The target is the UPF0122 protein NCTC13149_01053 from Peptoniphilus: MEDKFFRINTLMDFYGSLLPQKQRRVMSMYYIYDCSLNEIANEFNISKQAVSDNMKRAENNLENYEKKLKLIDITKKRDKETLLKKEKLEKYFDEFEKNSREYDKVLYKKIKTLILE

We start from this nanobody, numbered sequentially along its chain: QVKLEESGGGLVQAGGSLRLSCAASERTSSILGMAWFRQAPGAEREFVAVIVWRRGRTYYADSVKGRFTISRDNAKVTVYLQMNNLKREDTAVYFCAVQVNPEYTFNPENMDYWGQGTQVTVSS

Structure prediction before any mutation:
């Protein structure tokens, strides 16, 4: 439940717009707005079992989207690479500041802030 | 703007207990949930526990399951972390975080505001 909860939330952030409209609405009520199955069932005038079945189908659709598109995997790899580059840049800025005597400190600070933001 | 203020950190012997608390500012009109994270020296910040605010559902990192309990006081807009059977590997700065923006699902990766952190040190 706990691992599944966050997994489904991530899938919804990436692929929720690809779901059929009813599935997307049901999943949003449950995972974004923390509505109970009863609240969702009342909203759509259907049984709690029908809500649960709809959510199961939505979960399967979301996992299939990731199997084919892999956007979550690609994004995590890119974020890791970006973090590593930022750490390297911080080291280079530190080395420049330590080893350089004459430079435009005002312009340098603006550039450093923009890059490391 | 939400300000978060952690307290309850300190030095404790292995096997001991601590209780952290984190109060959110009164200016928060809506909260999706609050979480605890920690960062040991030289490590990335990692998820510890989260509570989904509306219904109070809780989720834990595997490393702390059975030892840590997250809870909330709705009226005080405060989250707590009861840490029992502490181990040396629990030594870290502990951060409180909150998500208020419903644009994204509730997720530790979507936290909007962060506290300054409180140090927890577990000695042998």
């Amino acid at each position: 439940m706990e691992d599944k909860f966050f997994r489904i939330n991530t899938l919804m952030d990436f692929y929720g717009s690809l779901l059929p409209q009813k599935q997307r609405r049901v999943m949003s009520m449950y995972y974004i707005y923390d509505c109970s199955l009863n609240e969702i069932a009342n909203e759509f005038n259907i049984s709690k079992q029908a809500v649960s079945d709809n959510m199961k189908r939505a979960e399967n659709n979301l996992e299939n989207y990731e199997k084919k598109l892999k956007l979550i995997d690609i994004t995590k790899k890119r974020d890791k690479e970006t973090l590593l580059k930022k750490e390297k840049l911080e080291k280079y800025f530190d080395e420049f500041e330590k080893n350089s005597r004459e430079y435009d400190k005002v312009l340098y600070k603006k550039i450093k802030t923009l890059i490391l933001e | 703007q939400v300000k978060l203020e952690e307290s309850g950190g300190g030095l404790v012997q292995a096997g001991g207990s601590l209780r952290l608390s984190c109060a959110a500012s009164e200016r928060t009109s809506s909260i999706l949930g609050m979480a605890w994270f920690r960062q040991a020296p030289g490590a990335e910040r990692e998820f510890v526990a989260v509570i989904v605010w509306r219904r109070g559902r809780t989720y834990y990192a595997d490393s702390v399951k059975g030892r840590f309990t997250i809870s909330r006081d709705n009226a005080k807009v405060t989250v707590y972390l009861q840490m029992n059977n502490l181990k040396r590997e629990d030594t870290a700065v502990y951060f409180c975080a909150v998500q208020v923006n419903p644009e994204y699902t509730f997720n530790p990766e979507n936290m909007d505001y962060w506290g300054q952190g409180t140090q927890v040190t577990v000695s042998s």

Everything said here about structures and binding comes from computational prediction, not measurement.

The first variant combines R55N and P108T. In CDR2, Arg55 forms a salt bridge and backbone hydrogen bonds with the target's Asp34, while Pro108 in CDR3 rests on the target's Phe6. The pair is expected to reduce affinity. No reliable pose emerges, and either substitution could be responsible.

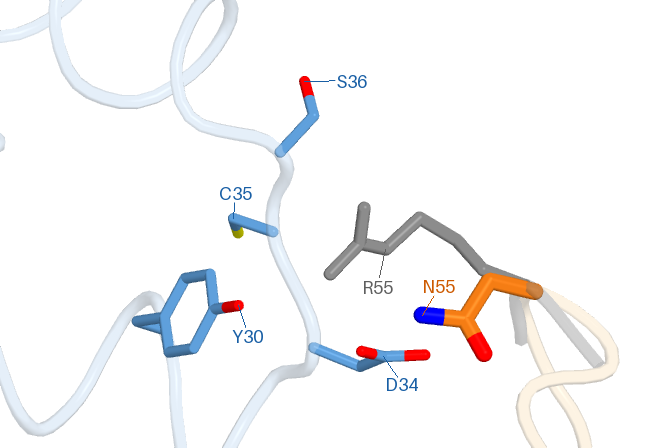
R55N overlaid on the earlier pose near the target's Asp34 and Ser36, with the old side chain gray, the new orange and target residues blue. Each close-up shows one of several predicted models, with close polar atoms joined by dashes; some don't hold up in repeat predictions, and the text doesn't count them.

Next is N107Y, replacing a CDR3 asparagine that hydrogen-bonds to the target's Thr10. Affinity is expected to fall. The binding mode again becomes uncertain, perhaps because this pose depends on that bond. The starting design remains our reference, the best so far.

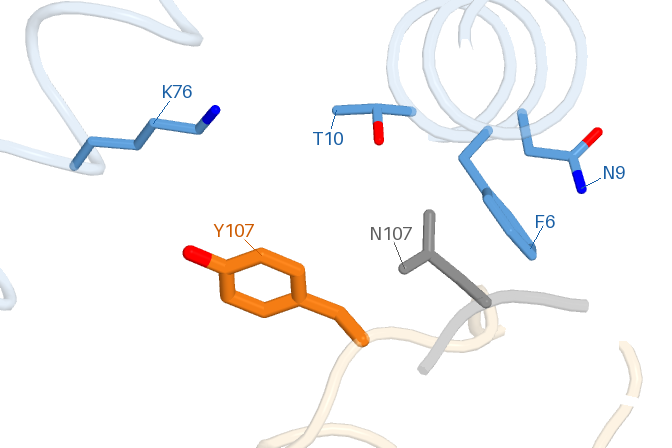
N107Y overlaid on the earlier pose near the target's Asn9 and Thr10.

Now take R55Y with Y104G, replacing the arginine paired with the target's Asp34 and a CDR3 tyrosine lying against its Asp13. This is expected to reduce affinity. The model finds no convincing placement; the lost charge, the lost ring or both may matter.

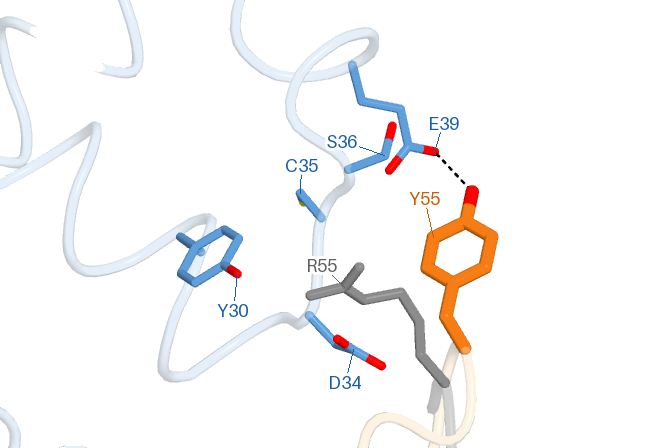
R55Y with the target's Asp34, Ser36 and Glu39.

Y104F and P108A alter the residues touching the target's Asp13 and Phe6, respectively. Expected affinity is about the same, so neither is kept. Phe104 settles among the target's Asn9, Met12, Ser28, Tyr31 and Ile32, and its backbone hydrogen-bonds to Asn9. However, Ala108 makes no lasting contact and the binder's Thr105 leaves Asn9, so gains and losses may cancel.

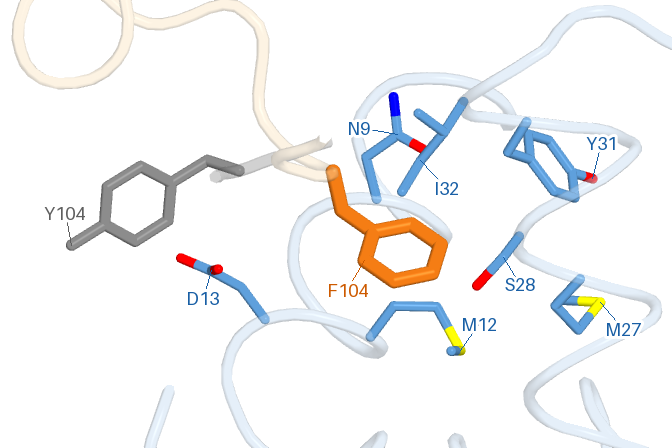
Y104F with the target's Asn9, Met12, Tyr31 and Ile32.

With Y59T, we remove a CDR2 ring that lies on the target's Phe5 and Phe6. Affinity is expected to hold steady, and the reference stands. Threonine still touches Phe6 and hydrogen-bonds to the target's Asp3, possibly making up for the lost packing.

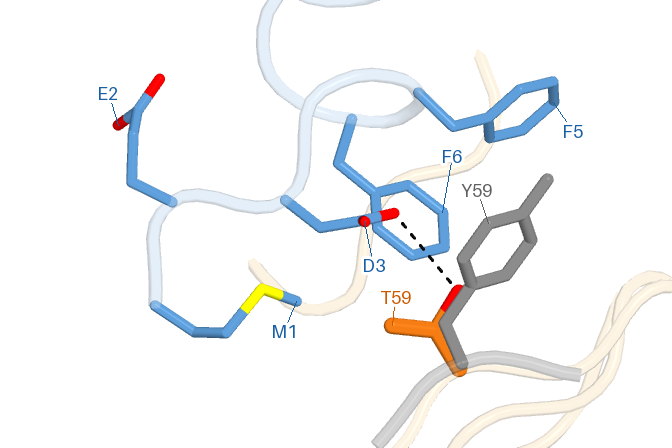
Y59T with the target's Asp3, Phe5 and Phe6.

V52M lengthens a CDR2 side chain that contacts the target's Phe5 and Asp34. It is expected to enhance affinity and becomes the reference. Methionine keeps both partners and reaches the target's Tyr31 and Ile32. The pose shifts, bringing the binder's Leu32 onto the target's Tyr33 and giving its Gly56 a backbone hydrogen bond to Asp34. The longer, flexible chain probably permits a better fit.

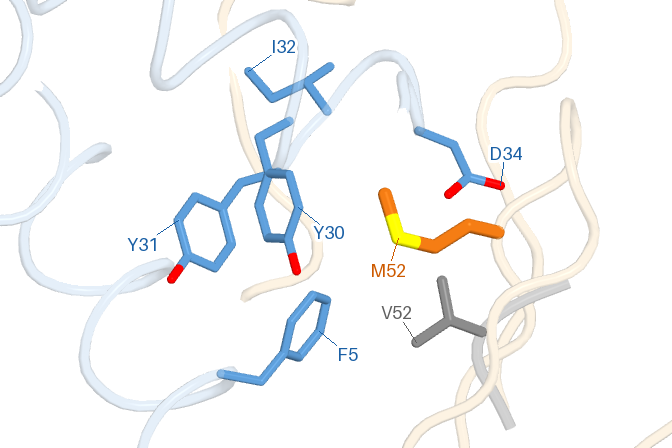
V52M with the target's Phe5, Tyr31, Ile32 and Asp34.

Consider R57Y together with P108M. Arg57 hydrogen-bonds to the target's Tyr30 and forms a salt bridge with its Asp34, while Pro108 touches its Phe6. We expect reduced affinity. Tyr57 only grazes Asp34 and Met108 finds no stable partner. Losing the arginine's network is a plausible cause, though the two effects cannot be separated.

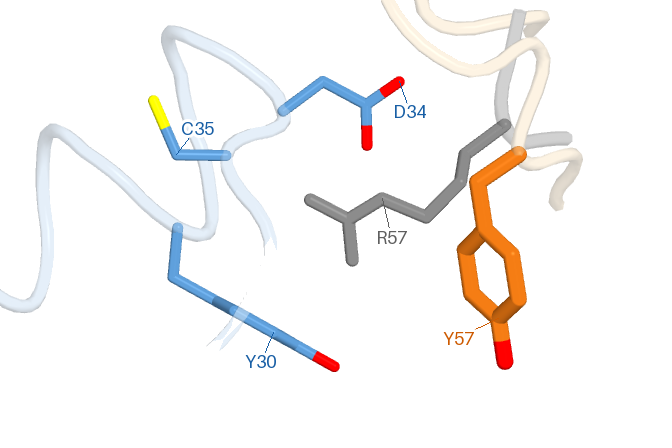
R57Y with the target's Tyr30 and Asp34.

The next variant pairs R54H with Y104F. Arg54 bonds to the backbone of the target's Asp34 and forms a salt bridge with its Glu39; Tyr104 now just brushes the target's Asp13 and Ile32. Together they are expected to enhance affinity, and both enter the reference. In a shifted pose, His54 lies against the target's Asp34, Cys35 and Glu39, hydrogen-bonding to Glu39. Phe104 again nestles by the target's Met12, Tyr31 and Ile32, a largely nonpolar pocket that may suit a ring without a hydroxyl. Either substitution could contribute.

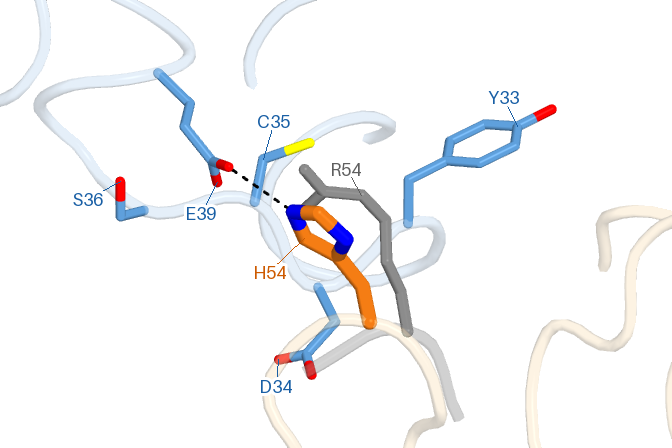
R54H with the target's Asp34, Cys35 and Glu39.

We return to Y59T, with Tyr59 now covering the target's Glu2, Phe5 and Phe6. This time it is expected to reduce affinity sharply. Threonine touches only Phe5, without the earlier bond to Asp3. The pose moves, and the binder's His54 and Arg55 stop packing against the target's Cys35. The ring seems to brace this newer arrangement.

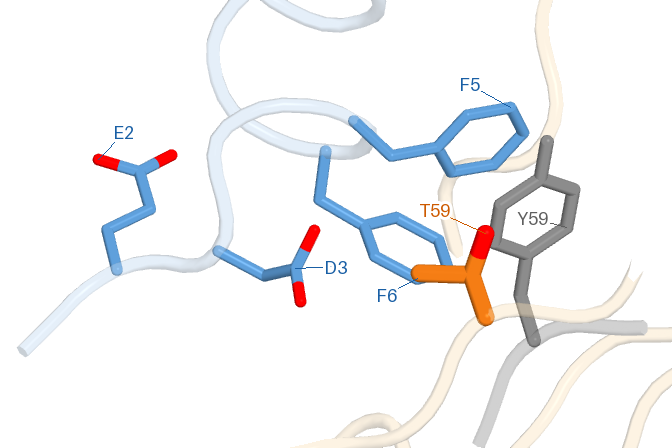
Y59T with the target's Glu2, Phe5 and Phe6.

T105G removes a CDR3 side chain resting against the target's Asp13. Lower affinity is expected. Glycine hydrogen-bonds to Asp13 through its backbone, but the binder's Pro102 slips from the target's Ile32 to Tyr33, and its Tyr59 leaves Phe6. Added flexibility may unsettle the loop.

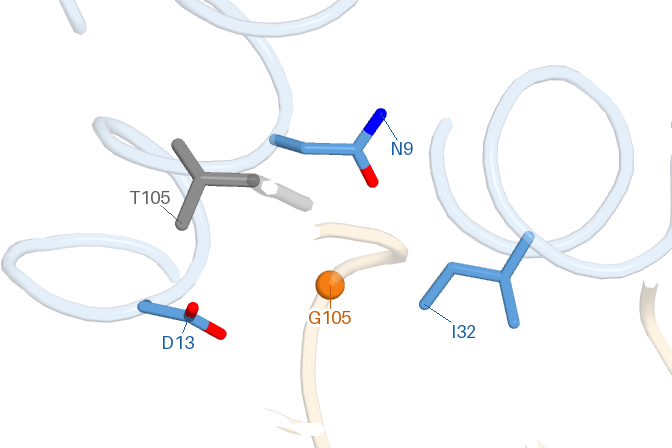
T105G near the target's Asp13, with the old binder overlaid on the new pose.

P102K and F104T replace the proline on the target's Ile32 and the ring in the neighboring pocket. A large drop in affinity is expected. Lys102 lies on the target's Tyr33, while Thr104 scarcely reaches Asp13 and Ile32. The emptied pocket is a likely cause, though losing the rigid proline may also count.

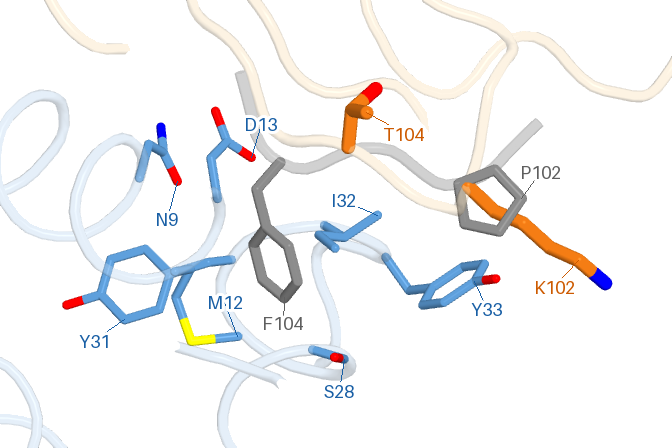
F104T and P102K with the target's Met12, Ile32 and Tyr33.

We try N107Y again, now that Asn107 has no persistent target contact. Affinity is expected to stay about level, and the substitution is not adopted. Tyrosine skims the target's Thr10 and Asp13, and the binder's Phe106 gains contact with the target's Phe6. Unlike before, there is no hydrogen bond to lose, which may explain the tolerance.

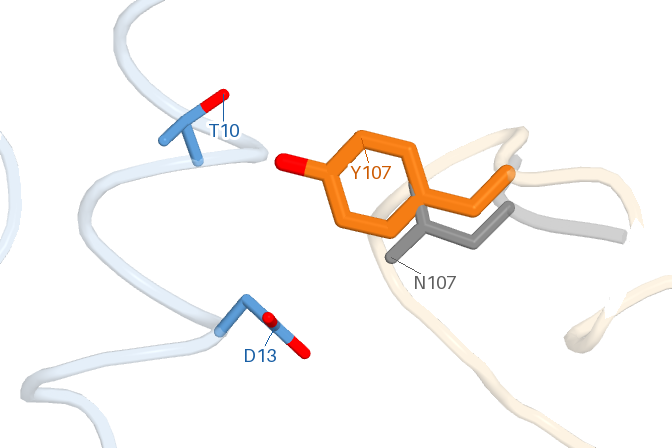
N107Y with the target's Thr10 and Asp13.

F104L puts an aliphatic side chain in place of the ring beside the target's Met12, Tyr31 and Ile32. This is expected to reduce affinity. Leucine makes only a glancing contact with the target's Asp13, and the backbone bond from position 104 to Asn9 disappears. Hydrophobicity alone is apparently not enough.

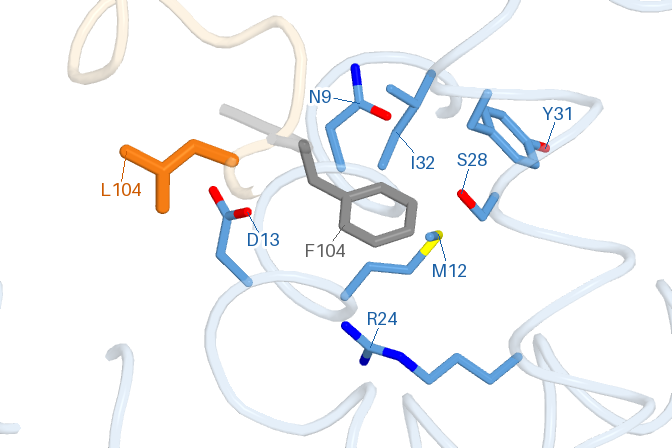
F104L with the target's Met12, Asp13, Tyr31 and Ile32.

Now G33N, in CDR1, accompanies N107Y; neither original residue holds a steady contact with the target. The combination is expected to enhance affinity and becomes the reference. Tyr107 again skims the target's Thr10 and Asp13, Phe106 meets its Phe6, and Phe104 additionally reaches its Met27. Since N107Y alone was neutral, Asn33 appears to matter, alone or in combination. It has no steady target contact, so the contacts do not explain how.

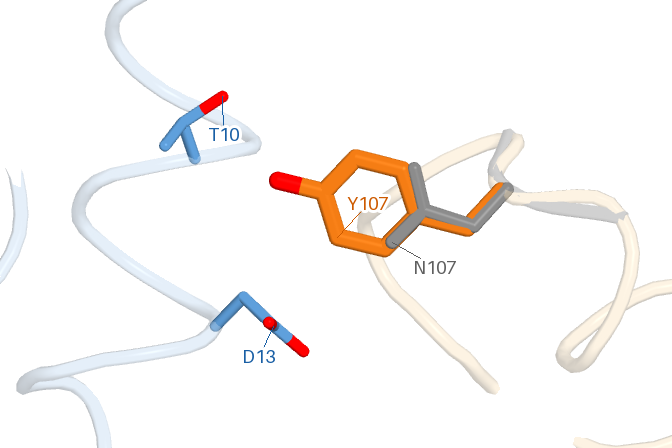
N107Y with the target's Thr10 and Asp13.

In the following variant, L32F changes the CDR1 leucine on the target's Tyr33, and F104N changes the pocket-filling ring. Affinity is expected to fall steeply. Phe32 stays on Tyr33, but Asn104 keeps only a faint contact with the target's Ile32. A small polar side chain probably suits this pocket poorly, although L32F may share the cost.

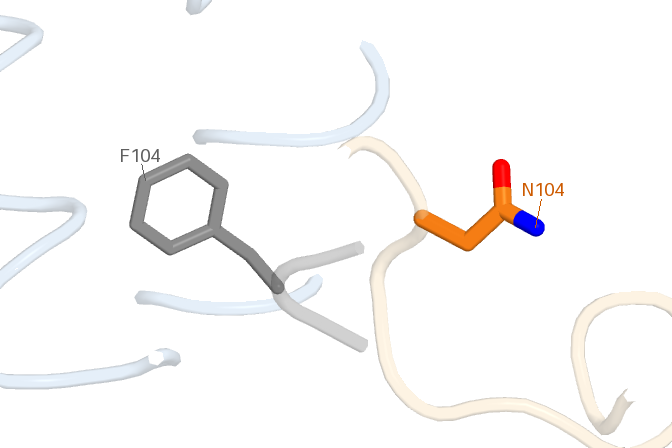
F104N, with the old binder overlaid on the new pose and no target residue near enough to draw.

F104I tests a branched side chain where phenylalanine contacts the target's Asn9, Met12, Met27, Ser28, Tyr31 and Ile32. It is expected to reduce affinity. Isoleucine touches Asn9, Met12 and Asp13 but loses the rest, along with the backbone bond. The pocket seems to need the reach and flat shape of the ring.

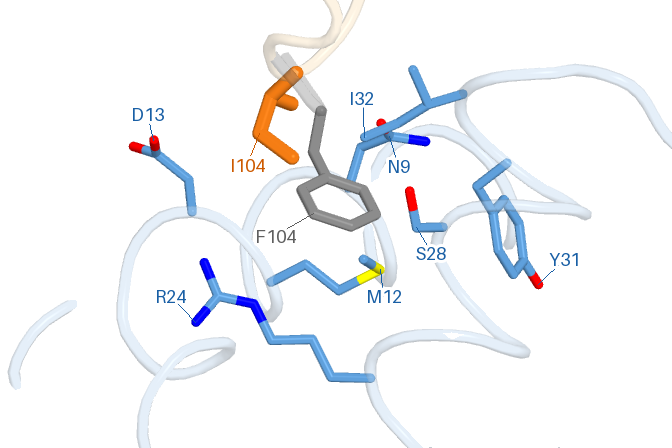
F104I with the target's Asn9, Met12, Asp13 and Tyr31.

L32H and M52H place histidines where the binder touches the target's Tyr33 and Asp34, respectively. We expect much weaker affinity. Both contacts survive, and His52 adds the target's Phe5, but His54 loses its contact with Cys35 and Phe104 with Met27. These modest changes do not readily explain the drop; polar rings may fit less well than flexible nonpolar chains.

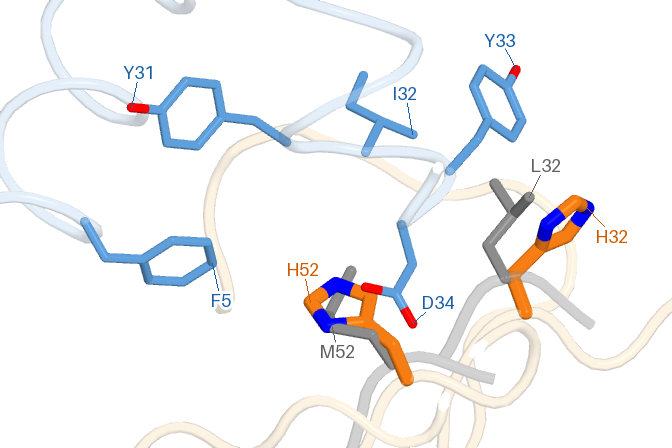
M52H and L32H with the target's Phe5, Tyr33 and Asp34.

T105K and F106W enlarge two CDR3 residues, one against the target's Asp13 and the other on its Phe5 and Phe6. The pair is expected to reduce affinity. Both keep their partners, but Lys105 forms no salt bridge with Asp13, and Phe104 loses its backbone bond to the target's Asn9. The extra bulk may displace the loop.

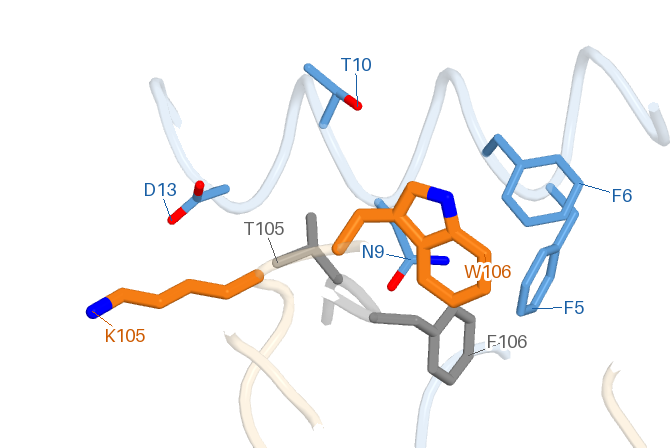
F106W and T105K with the target's Phe5, Phe6 and Asp13.

The best design carries G33N, V52M, R54H, Y104F and N107Y. Its interface is modelled with confidence, and it is expected to enhance affinity greatly over the start: QVKLEESGGGLVQAGGSLRLSCAASERTSSILNMAWFRQAPGAEREFVAVIMWHRGRTYYADSVKGRFTISRDNAKVTVYLQMNNLKREDTAVYFCAVQVNPEFTFYPENMDYWGQGTQVTVSS

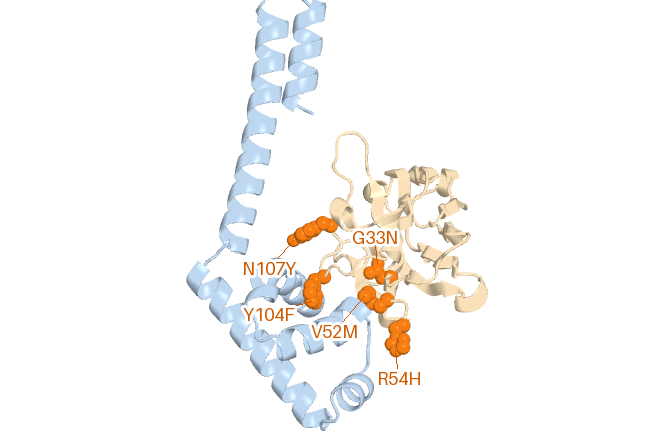
The final complex, with the target pale blue, the binder pale orange and the substituted side chains as orange spheres.

So what does this target want from a binder? In CDR3, the predictions favor phenylalanine at 104, filling the pocket around the target's Met12, Met27, Tyr31 and Ile32. Beside it, they favor Pro102 on the target's Ile32 and Thr105 against its Asp13. The target's Phe5 and Phe6 are covered by aromatic rings, the binder's Tyr59 and Phe106, with framework Phe47 also on Phe6.

Around the target's acidic Asp34 and Glu39, the predictions favor arginines at 55 and 57, a hydrogen-bonding histidine at 54 and a flexible methionine at 52, while the binder's Leu32 rests on the target's Tyr33. Asn33 and Tyr107 are favored together, for unclear reasons. Several of these preferences rest only on paired substitutions.

The predictions disfavor aliphatic or small polar residues at 104, glycine at 105, extra bulk at 105 and 106 together, and paired histidines at 32 and 52. They also disfavor shrinking Tyr59 in the final pose, even though the starting design tolerates it, so a substitution is worth retesting whenever the pose moves.